The target was adenosylmethionine decarboxylase from the Cyanobacteriota/Melainabacteria group.

Target sequence: MQLSSKQEVSNLQQHEFAGRHMLASYFNCDESTIKDAQRCLAALRNAAVAGGVNVVAENVHHFPNGAVTAILLLAESHASIHTYPEHRSCFIDFFTCGAGDLEEFDRVLKSELKPQTSEVKLVNRGIENNK

Starting minibinder: HLSKKDKKAIKTIDFLIEIVNQIISSISQGFNKILNFLYAAKAEAEEEYGEGSKEAKILALIIELVKQLRHSIVDSFFLVKDFLEEKKEEIKSN

In silico complex, binder last:
Amino acid sequence: MQLSSKQEVSNLQQHEFAGRHMLASYFNCDESTIKDAQRCLAALRNAAVAGGVNVVAENVHHFPNGAVTAILLLAESHASIHTYPEHRSCFIDFFTCGAGDLEEFDRVLKSELKPQTSEVKLVNRGIENNK
Amino acid sequence: HLSKKDKKAIKTIDFLIEIVNQIISSISQGFNKILNFLYAAKAEAEEEYGEGSKEAKILALIIELVKQLRHSIVDSFFLVKDFLEEKKEEIKSN
């Protein structure tokens, strides 16, 4: 008995040129965390793995004023954080071409950074959006 | 200054942490597939029966229950990861 050809076509369509991008601002975060380069990197990694994406590489930079920039190279995407200690706030990017879950990424990252409020924008990207 | 034995223990802990990361990611990938199926089913129900229909609301409830299960499992493995990180820091503090 053969599997349905509809199921096989559906699996191939998951490789089309399409992506989802979370663009977020987290406000009034835990101050000690957003000044700590290793904690920011760990928070970003934890959120990525919880979202179901594989981390390939990472880098982090700690600025003299306490700001942190961290970035993850993911198998089909990226994630990043830029902290602003003077505003107790940060910018978050999470882009995924695959099945990564933006909501779970956001949930876990918020559990680490503990923002009081946030603004989250979700953007669909791909060939259809460019026509 | 870390001993040769301590350096080996840290390497072992780092390997275990990577295994836990892969477990979390793999479990989450499985849940993502289930949720994507449920989101598609909810969208079909909304088109056929309406956005406020009982069919759409039942699927929304199922989606929420699946998300709660994922949260519980993922958070449990983060506890294991936290334990491993704590043990690594204990060695580094010698």
């Amino acid at each position: 008995m053969q599997l349905s050809s509809k199921q096989e076509v559906s699996n191939l369509q998951q490789h089309e040129f399409a992506g989802r991008h979370m663009l977020a601002s987290y406000f009034n975060c835990d101050e000690s965390t957003i000044k700590d380069a290793q904690r920011c990197l760990a928070a970003l990694r934890n959120a990525a793995v919880a979202g179901g994406v594989n981390v390939v590489a990472e880098n982090v930079h700690h600025f003299p004023n306490g700001a942190v920039t961290a970035i993850l190279l993911l198998a089909e995407s990226h994630a990043s954080i830029h902290t602003y200690p003077e505003h107790r706030s940060c910018f978050i990017d999470f882009f995924t071409c695959g099945a990564g879950d933006l909501e779970e990424f956001d949930r876990v990252l918020k559990s680490e950074l503990k923002p009081q409020t946030s603004e989250v924008k979700l953007v669909n990207r791909g060939i259809e959006n460019n026509k | 200054h870390l001993s040769k034995k301590d350096k080996k223990a840290i390497k072992t802990i780092d390997f275990l942490i990577e295994i836990v990361n892969q477990i979390i990611s793999s479990i989450s990938q499985g849940f993502n597939k289930i949720l994507n199926f449920l989101y598609a089913a909810k969208a079909e129900a909304e088109e056929e029966y309406g956005e406020g229909s009982k069919e759409a609301k039942i699927l929304a409830l199922i989606i929420e229950l699946v998300k709660q299960l994922r949260h519980s499992i993922v958070d449990s493995f983060f506890l294991v990861k936290d334990f491993l990180e704590e043990k690594k820091e204990e060695i580094k503090s010698n």

All structures and outcomes here are computed predictions, untested by experiment.

The first variant carried binder mutations Gln29→Glu and Asp75→Ile, and it greatly underperformed the starting template in silico. Gln29 had hydrogen-bonded to target Asn54 and the Gly52 backbone, while Asp75 had formed a salt bridge with target Arg107. No reliable complex was predicted, perhaps because glutamate lacks the amide's hydrogen-bond donor and isoleucine cannot pair with a charge.

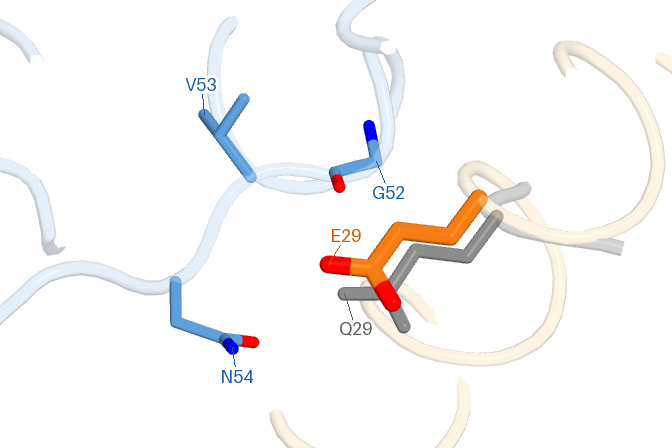
Gln29→Glu overlaid on the template's pose, with the old side chain gray, the new one orange and target Gly52, Val53 and Asn54 blue. These views use one predicted model apiece and draw its polar contacts as dashes; the text follows the consensus of the predictions, so the two can differ.

Phe78→Leu outperformed the template in silico. On the binder's second helix, phenylalanine had rested against target Asn46, Ala50 and Val108; leucine kept Asn46 and Val108, while binder Asn32 stopped packing against target Ala99. These lost contacts did not explain the gain, though a smaller hydrophobic side chain may have fitted more easily. Leu78 was carried forward.

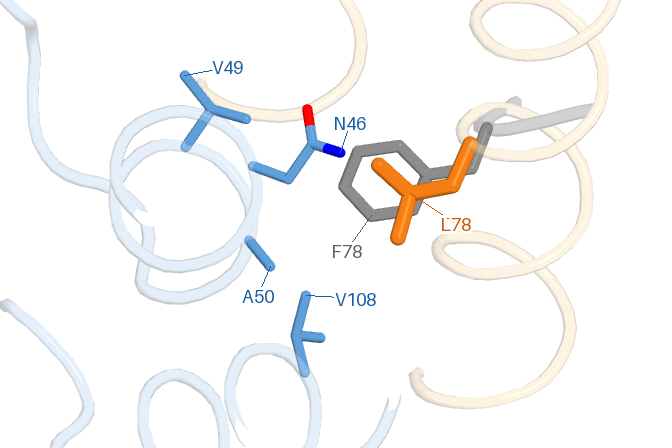
Phe78→Leu beside target Asn46, Val49, Ala50 and Val108.

Together, Ile24→Glu, Ser28→Asn, Arg70→Met and Leu78→Phe underperformed by a wide margin in silico. In the template, Ile24 lay against target Val49, Ser28 hydrogen-bonded to the target's Ala50 backbone, and Arg70 paired with target Asp101 and Glu104. The variant could not be placed with confidence. Putting a charge against valine and removing the acidic patch's partner were both plausible causes.

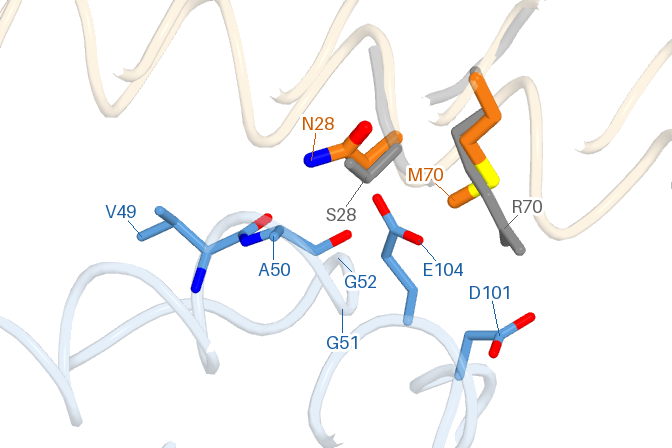
Ser28→Asn and Arg70→Met overlaid on the template's pose, near target Ala50, Asp101 and Glu104.

Ala40→Thr, on the first helix, performed on a par with the template. Neither side chain made lasting contact with the target, and the mutation was not kept.

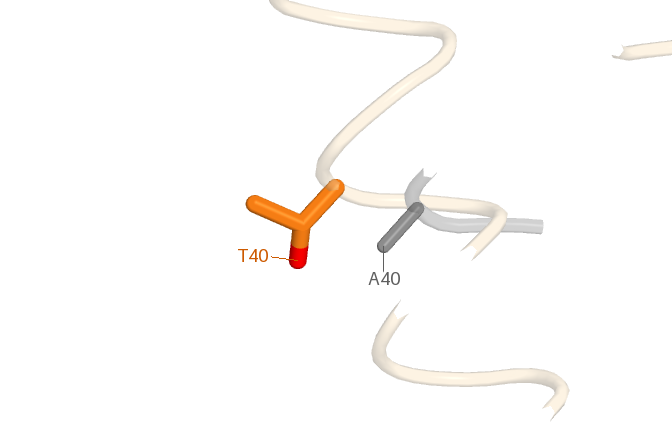
Ala40→Thr, with no target residue near enough to draw.

A variant combining Tyr39→Leu, Arg70→His, Leu78→Gln and Lys81→Phe underperformed in silico. His70 still lay against target Glu104 but lost arginine's salt bridges. Gln78 only grazed the surface leucine had covered, Phe81 gave up the hydrogen bond to target Asn46, and position 39 lost a marginal contact with target Glu103. Poorer charge pairing and packing probably both mattered, and the template stood.

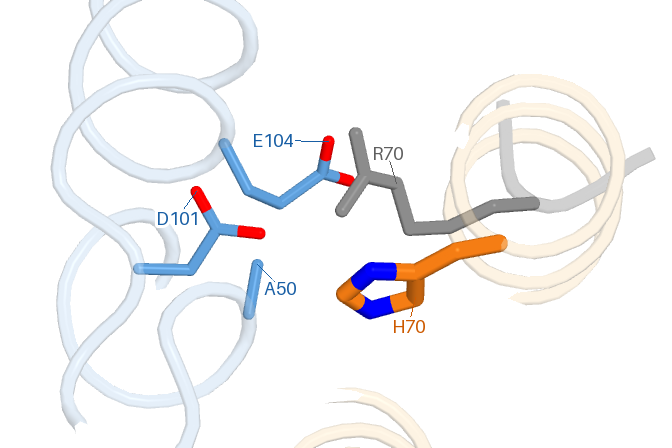
Arg70→His with target Ala50, Asp101 and Glu104.

With Ser25→Ile, Ser28→Ile and Lys81→Ser, the design underperformed severely in silico. The template's serines had hydrogen-bonded to target Asn54 and the backbone of Ala50 and Val53; the isoleucines offered only packing around the same stretch. Ser81 lost contact with target Asn46, and binder Asn32 lost its bond to target Gly51. New polar contacts elsewhere did not compensate, suggesting that this exposed backbone needed hydrogen-bond partners.

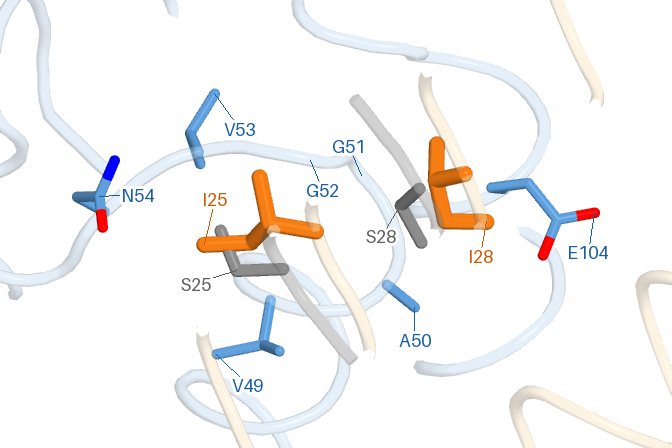
Ser25→Ile and Ser28→Ile beside target Val49 through Asn54 and Glu104.

Pairing Ala40→Thr with His71→Tyr left computed performance about level. His71 had hydrogen-bonded to target Glu104 and leaned on Arg107, whereas tyrosine packed against both. Binder Arg70 traded its salt bridge with target Glu104 for a bond to the Ala50 backbone, and Thr40 stayed out of contact. The exchanges may have cancelled out, and the template was retained.

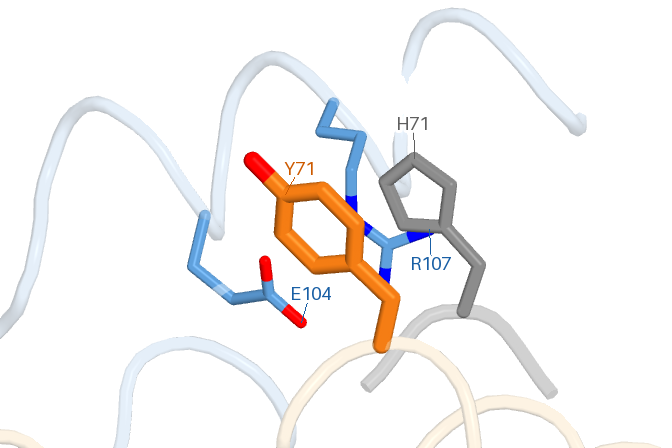
His71→Tyr with target Glu104 and Arg107.

Leu78→Glu with Lys81→Ala heavily underperformed the template in silico. The mutations removed leucine's packing against target Asn46 and Val108 and lysine's hydrogen bond to Asn46, and no dependable pose emerged. A carboxylate was probably ill suited to the nonpolar Val108, although its effect was not isolated.

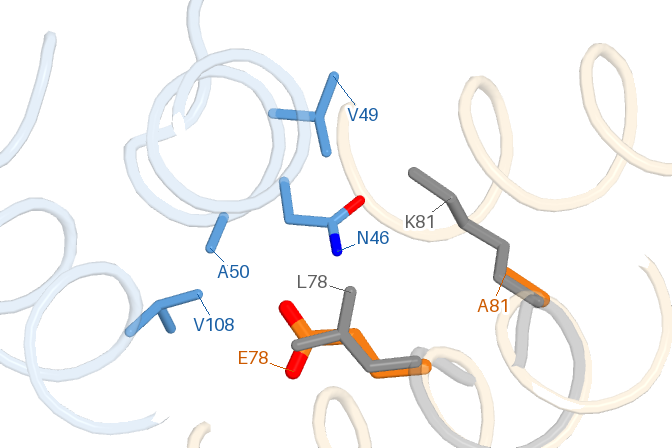
Leu78→Glu and Lys81→Ala overlaid on the template's pose, near target Asn46, Val49, Ala50 and Val108.

The variant bearing Asn21→Leu, Ser25→Asn and Ala40→Thr outperformed in silico and became the template. Leu21 met target Val49 as asparagine had, but with better-matched hydrophobic chemistry. Asn25 preserved the hydrogen bond to the target's Val53 backbone while dropping serine's contacts with Val49 and Asn54. Since Thr40 had been neutral alone and again made no steady contact, the gain likely came from position 21, position 25 or both.

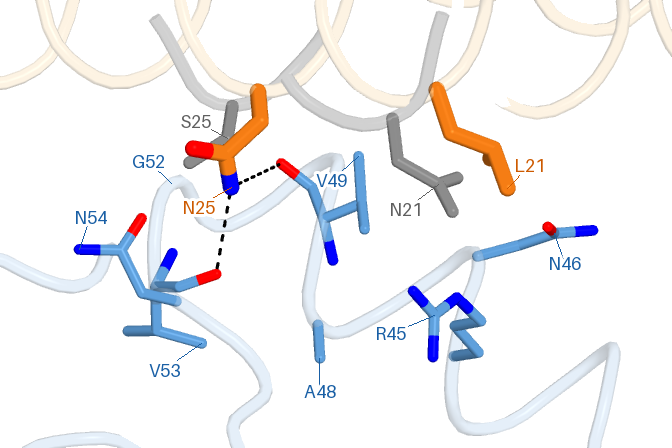
Ser25→Asn and Asn21→Leu near target Arg45, Val49, Val53 and Asn54.

Leu35→Lys and Ala43→Val together outperformed that template in silico. Leu35 had merely brushed target Asp101, whereas lysine formed salt bridges with Asp101 and Glu103. Val43 reached target Lys6, where alanine had had no steady partner. Complementing the acidic patch was an appealing explanation, but the valine could also have contributed. Both mutations were kept.

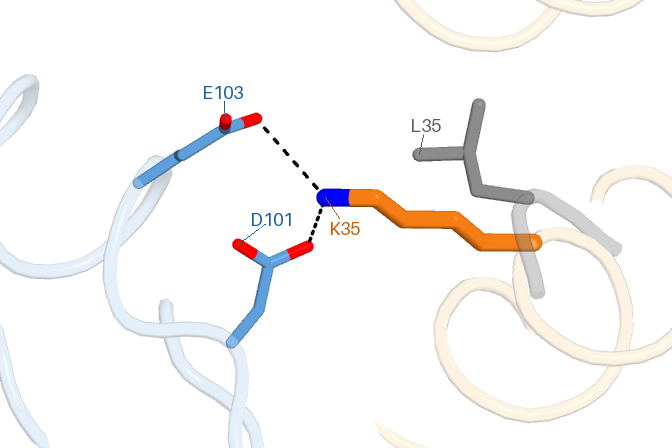
Leu35→Lys with target Asp101 and Glu103.

Next came Ile24→Leu, Gln29→Asn and Asn32→Val, which underperformed in silico and were discarded. Leu24 held on to target Val49 but not Ala50, and the shorter Asn29 no longer bonded to target Asn54. Val32 still touched target Ala99 but could not reproduce asparagine's hydrogen bonds to the Gly51 and Ala99 backbone. Any of these losses could have been responsible.

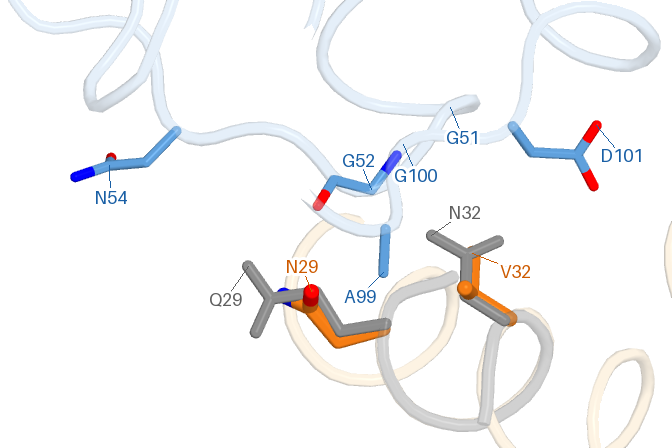
Asn32→Val and Gln29→Asn near target Gly51, Gly52, Asn54 and Ala99.

Glu47→Asp and Leu61→Phe, one on each helix, roughly matched the template in silico. Neither position engaged the target consistently before or after, and neither mutation was adopted.

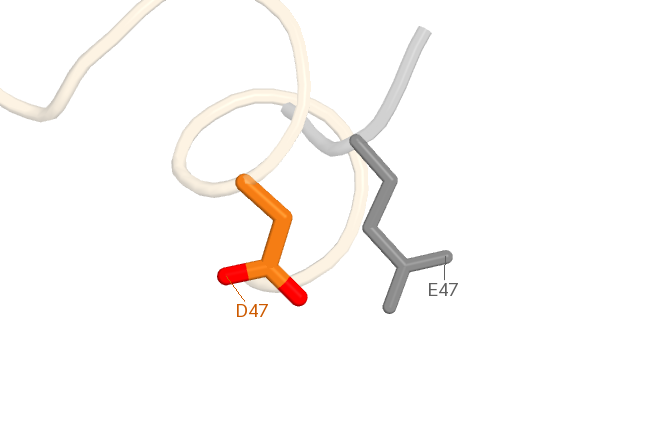
Glu47→Asp, with no target residue within drawing range.

Introducing Asn32→Asp and Tyr39→His gave a variant that underperformed badly in silico. Aspartate lost the backbone hydrogen bonds to target Gly51 and Ala99 and brought a negative charge close to Asp101. Position 39 had no steady contact before or after, so the missing donor and the repulsion at position 32 seemed the likelier causes.

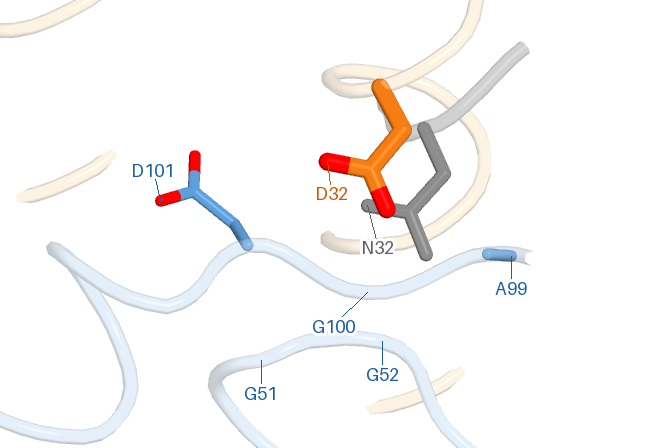
Asn32→Asp near target Gly51, Ala99 and Asp101.

The combination of Gly30→Ile, His71→Tyr, Phe77→Tyr and Lys81→Val outperformed the template in silico and replaced it. Tyr71 exchanged histidine's hydrogen bonds for packing against target Glu104 and Arg107, while Val81 only skimmed target Arg45 and Asn46. Binder Arg70 gained a salt bridge with target Glu104, and binder Glu85 took over from Glu18 as the partner of target Arg45. Positions 30 and 77 stayed off the interface, though replacing glycine may have steadied the first helix. Tyr71 had brought no gain earlier, and no single mutation could be credited.

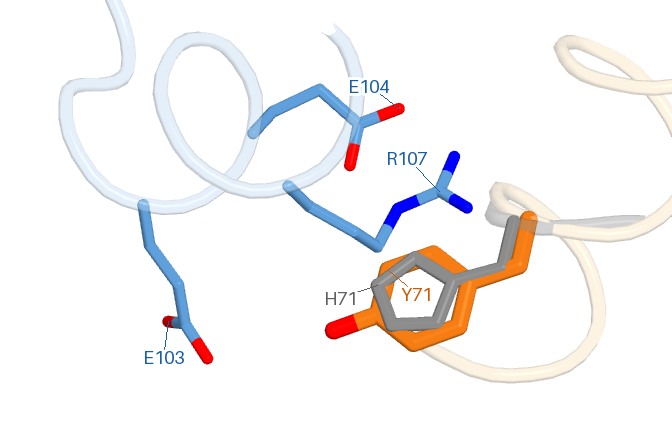
His71→Tyr with target Glu103, Glu104 and Arg107.

A variant with Ile24→Trp, Asn25→Phe, Arg70→Ala and Asp82→Asn greatly underperformed in silico and yielded no trustworthy complex. The two aromatics may have crowded target Val49 through Val53, and alanine could not replace arginine's salt bridges. Any relief from removing binder Asp82's charge near target Glu112 was evidently insufficient.

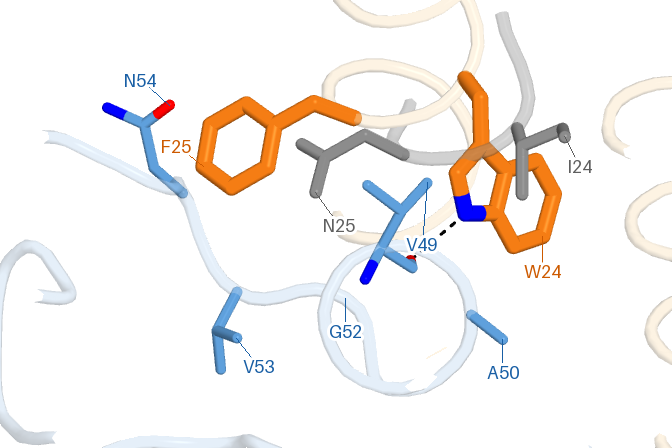
Asn25→Phe and Ile24→Trp overlaid on the template's pose, near target Val49, Ala50 and Val53.

Gln29→Asn with Glu85→Lys underperformed the template in silico. Asn29 bonded to the target's Gly52 backbone but again missed Asn54. Lys85 lost the salt bridge with target Arg45, which paired with binder Glu18 instead. Either loss might have accounted for the decline.

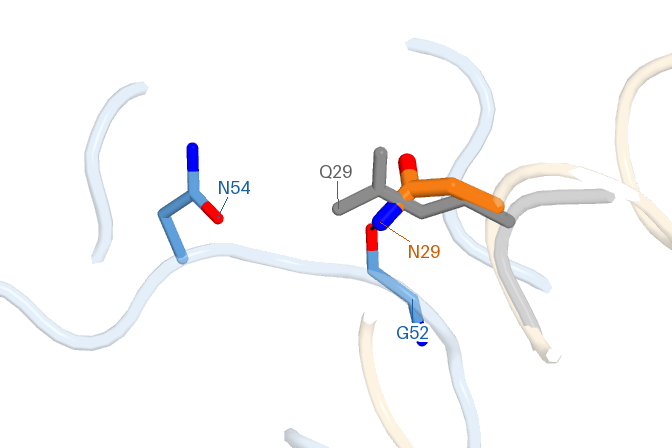
Gln29→Asn with target Gly52 and Asn54.

The best design carried Asn21→Leu, Ser25→Asn, Gly30→Ile, Leu35→Lys, Ala40→Thr, Ala43→Val, His71→Tyr, Phe77→Tyr, Phe78→Leu and Lys81→Val. It far outperformed the start in silico, with a confidently predicted interface.

Final minibinder: HLSKKDKKAIKTIDFLIEIVLQIINSISQIFNKIKNFLYTAKVEAEEEYGEGSKEAKILALIIELVKQLRYSIVDSYLLVVDFLEEKKEEIKSN

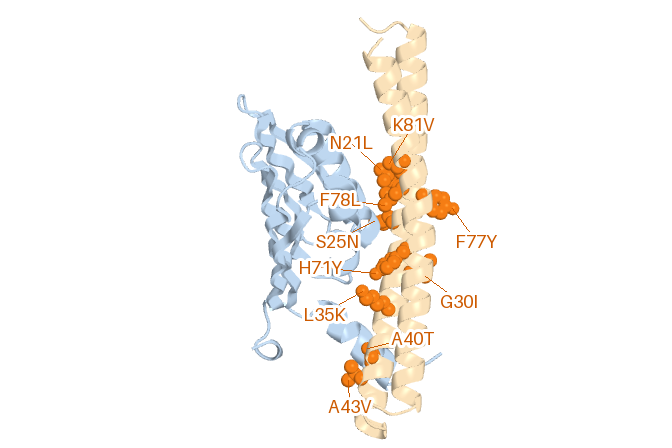
The final complex, with the target pale blue, the binder pale orange and mutated side chains as orange spheres.

On the binder's first helix, the predictions favored aliphatic side chains at positions 21 and 24 against target Val49, and neutral hydrogen-bond donors at 25, 28, 29 and 32 for target Ala50 through Asn54 and Ala99. Positive charges at 35, 67 and 70 complemented target Asp101, Glu103 and Glu104, while acids at 75 and 85 met target Arg107 and Arg45. Position 71 accepted histidine or tyrosine, and leucine was preferred to phenylalanine at 78, beside target Val108. Judging from combined mutations, the predictions disfavored acids at 24, 29, 32 or 78, hydrophobic replacements for the first helix's donors, a shorter amide at 29, and loss of binder Arg70.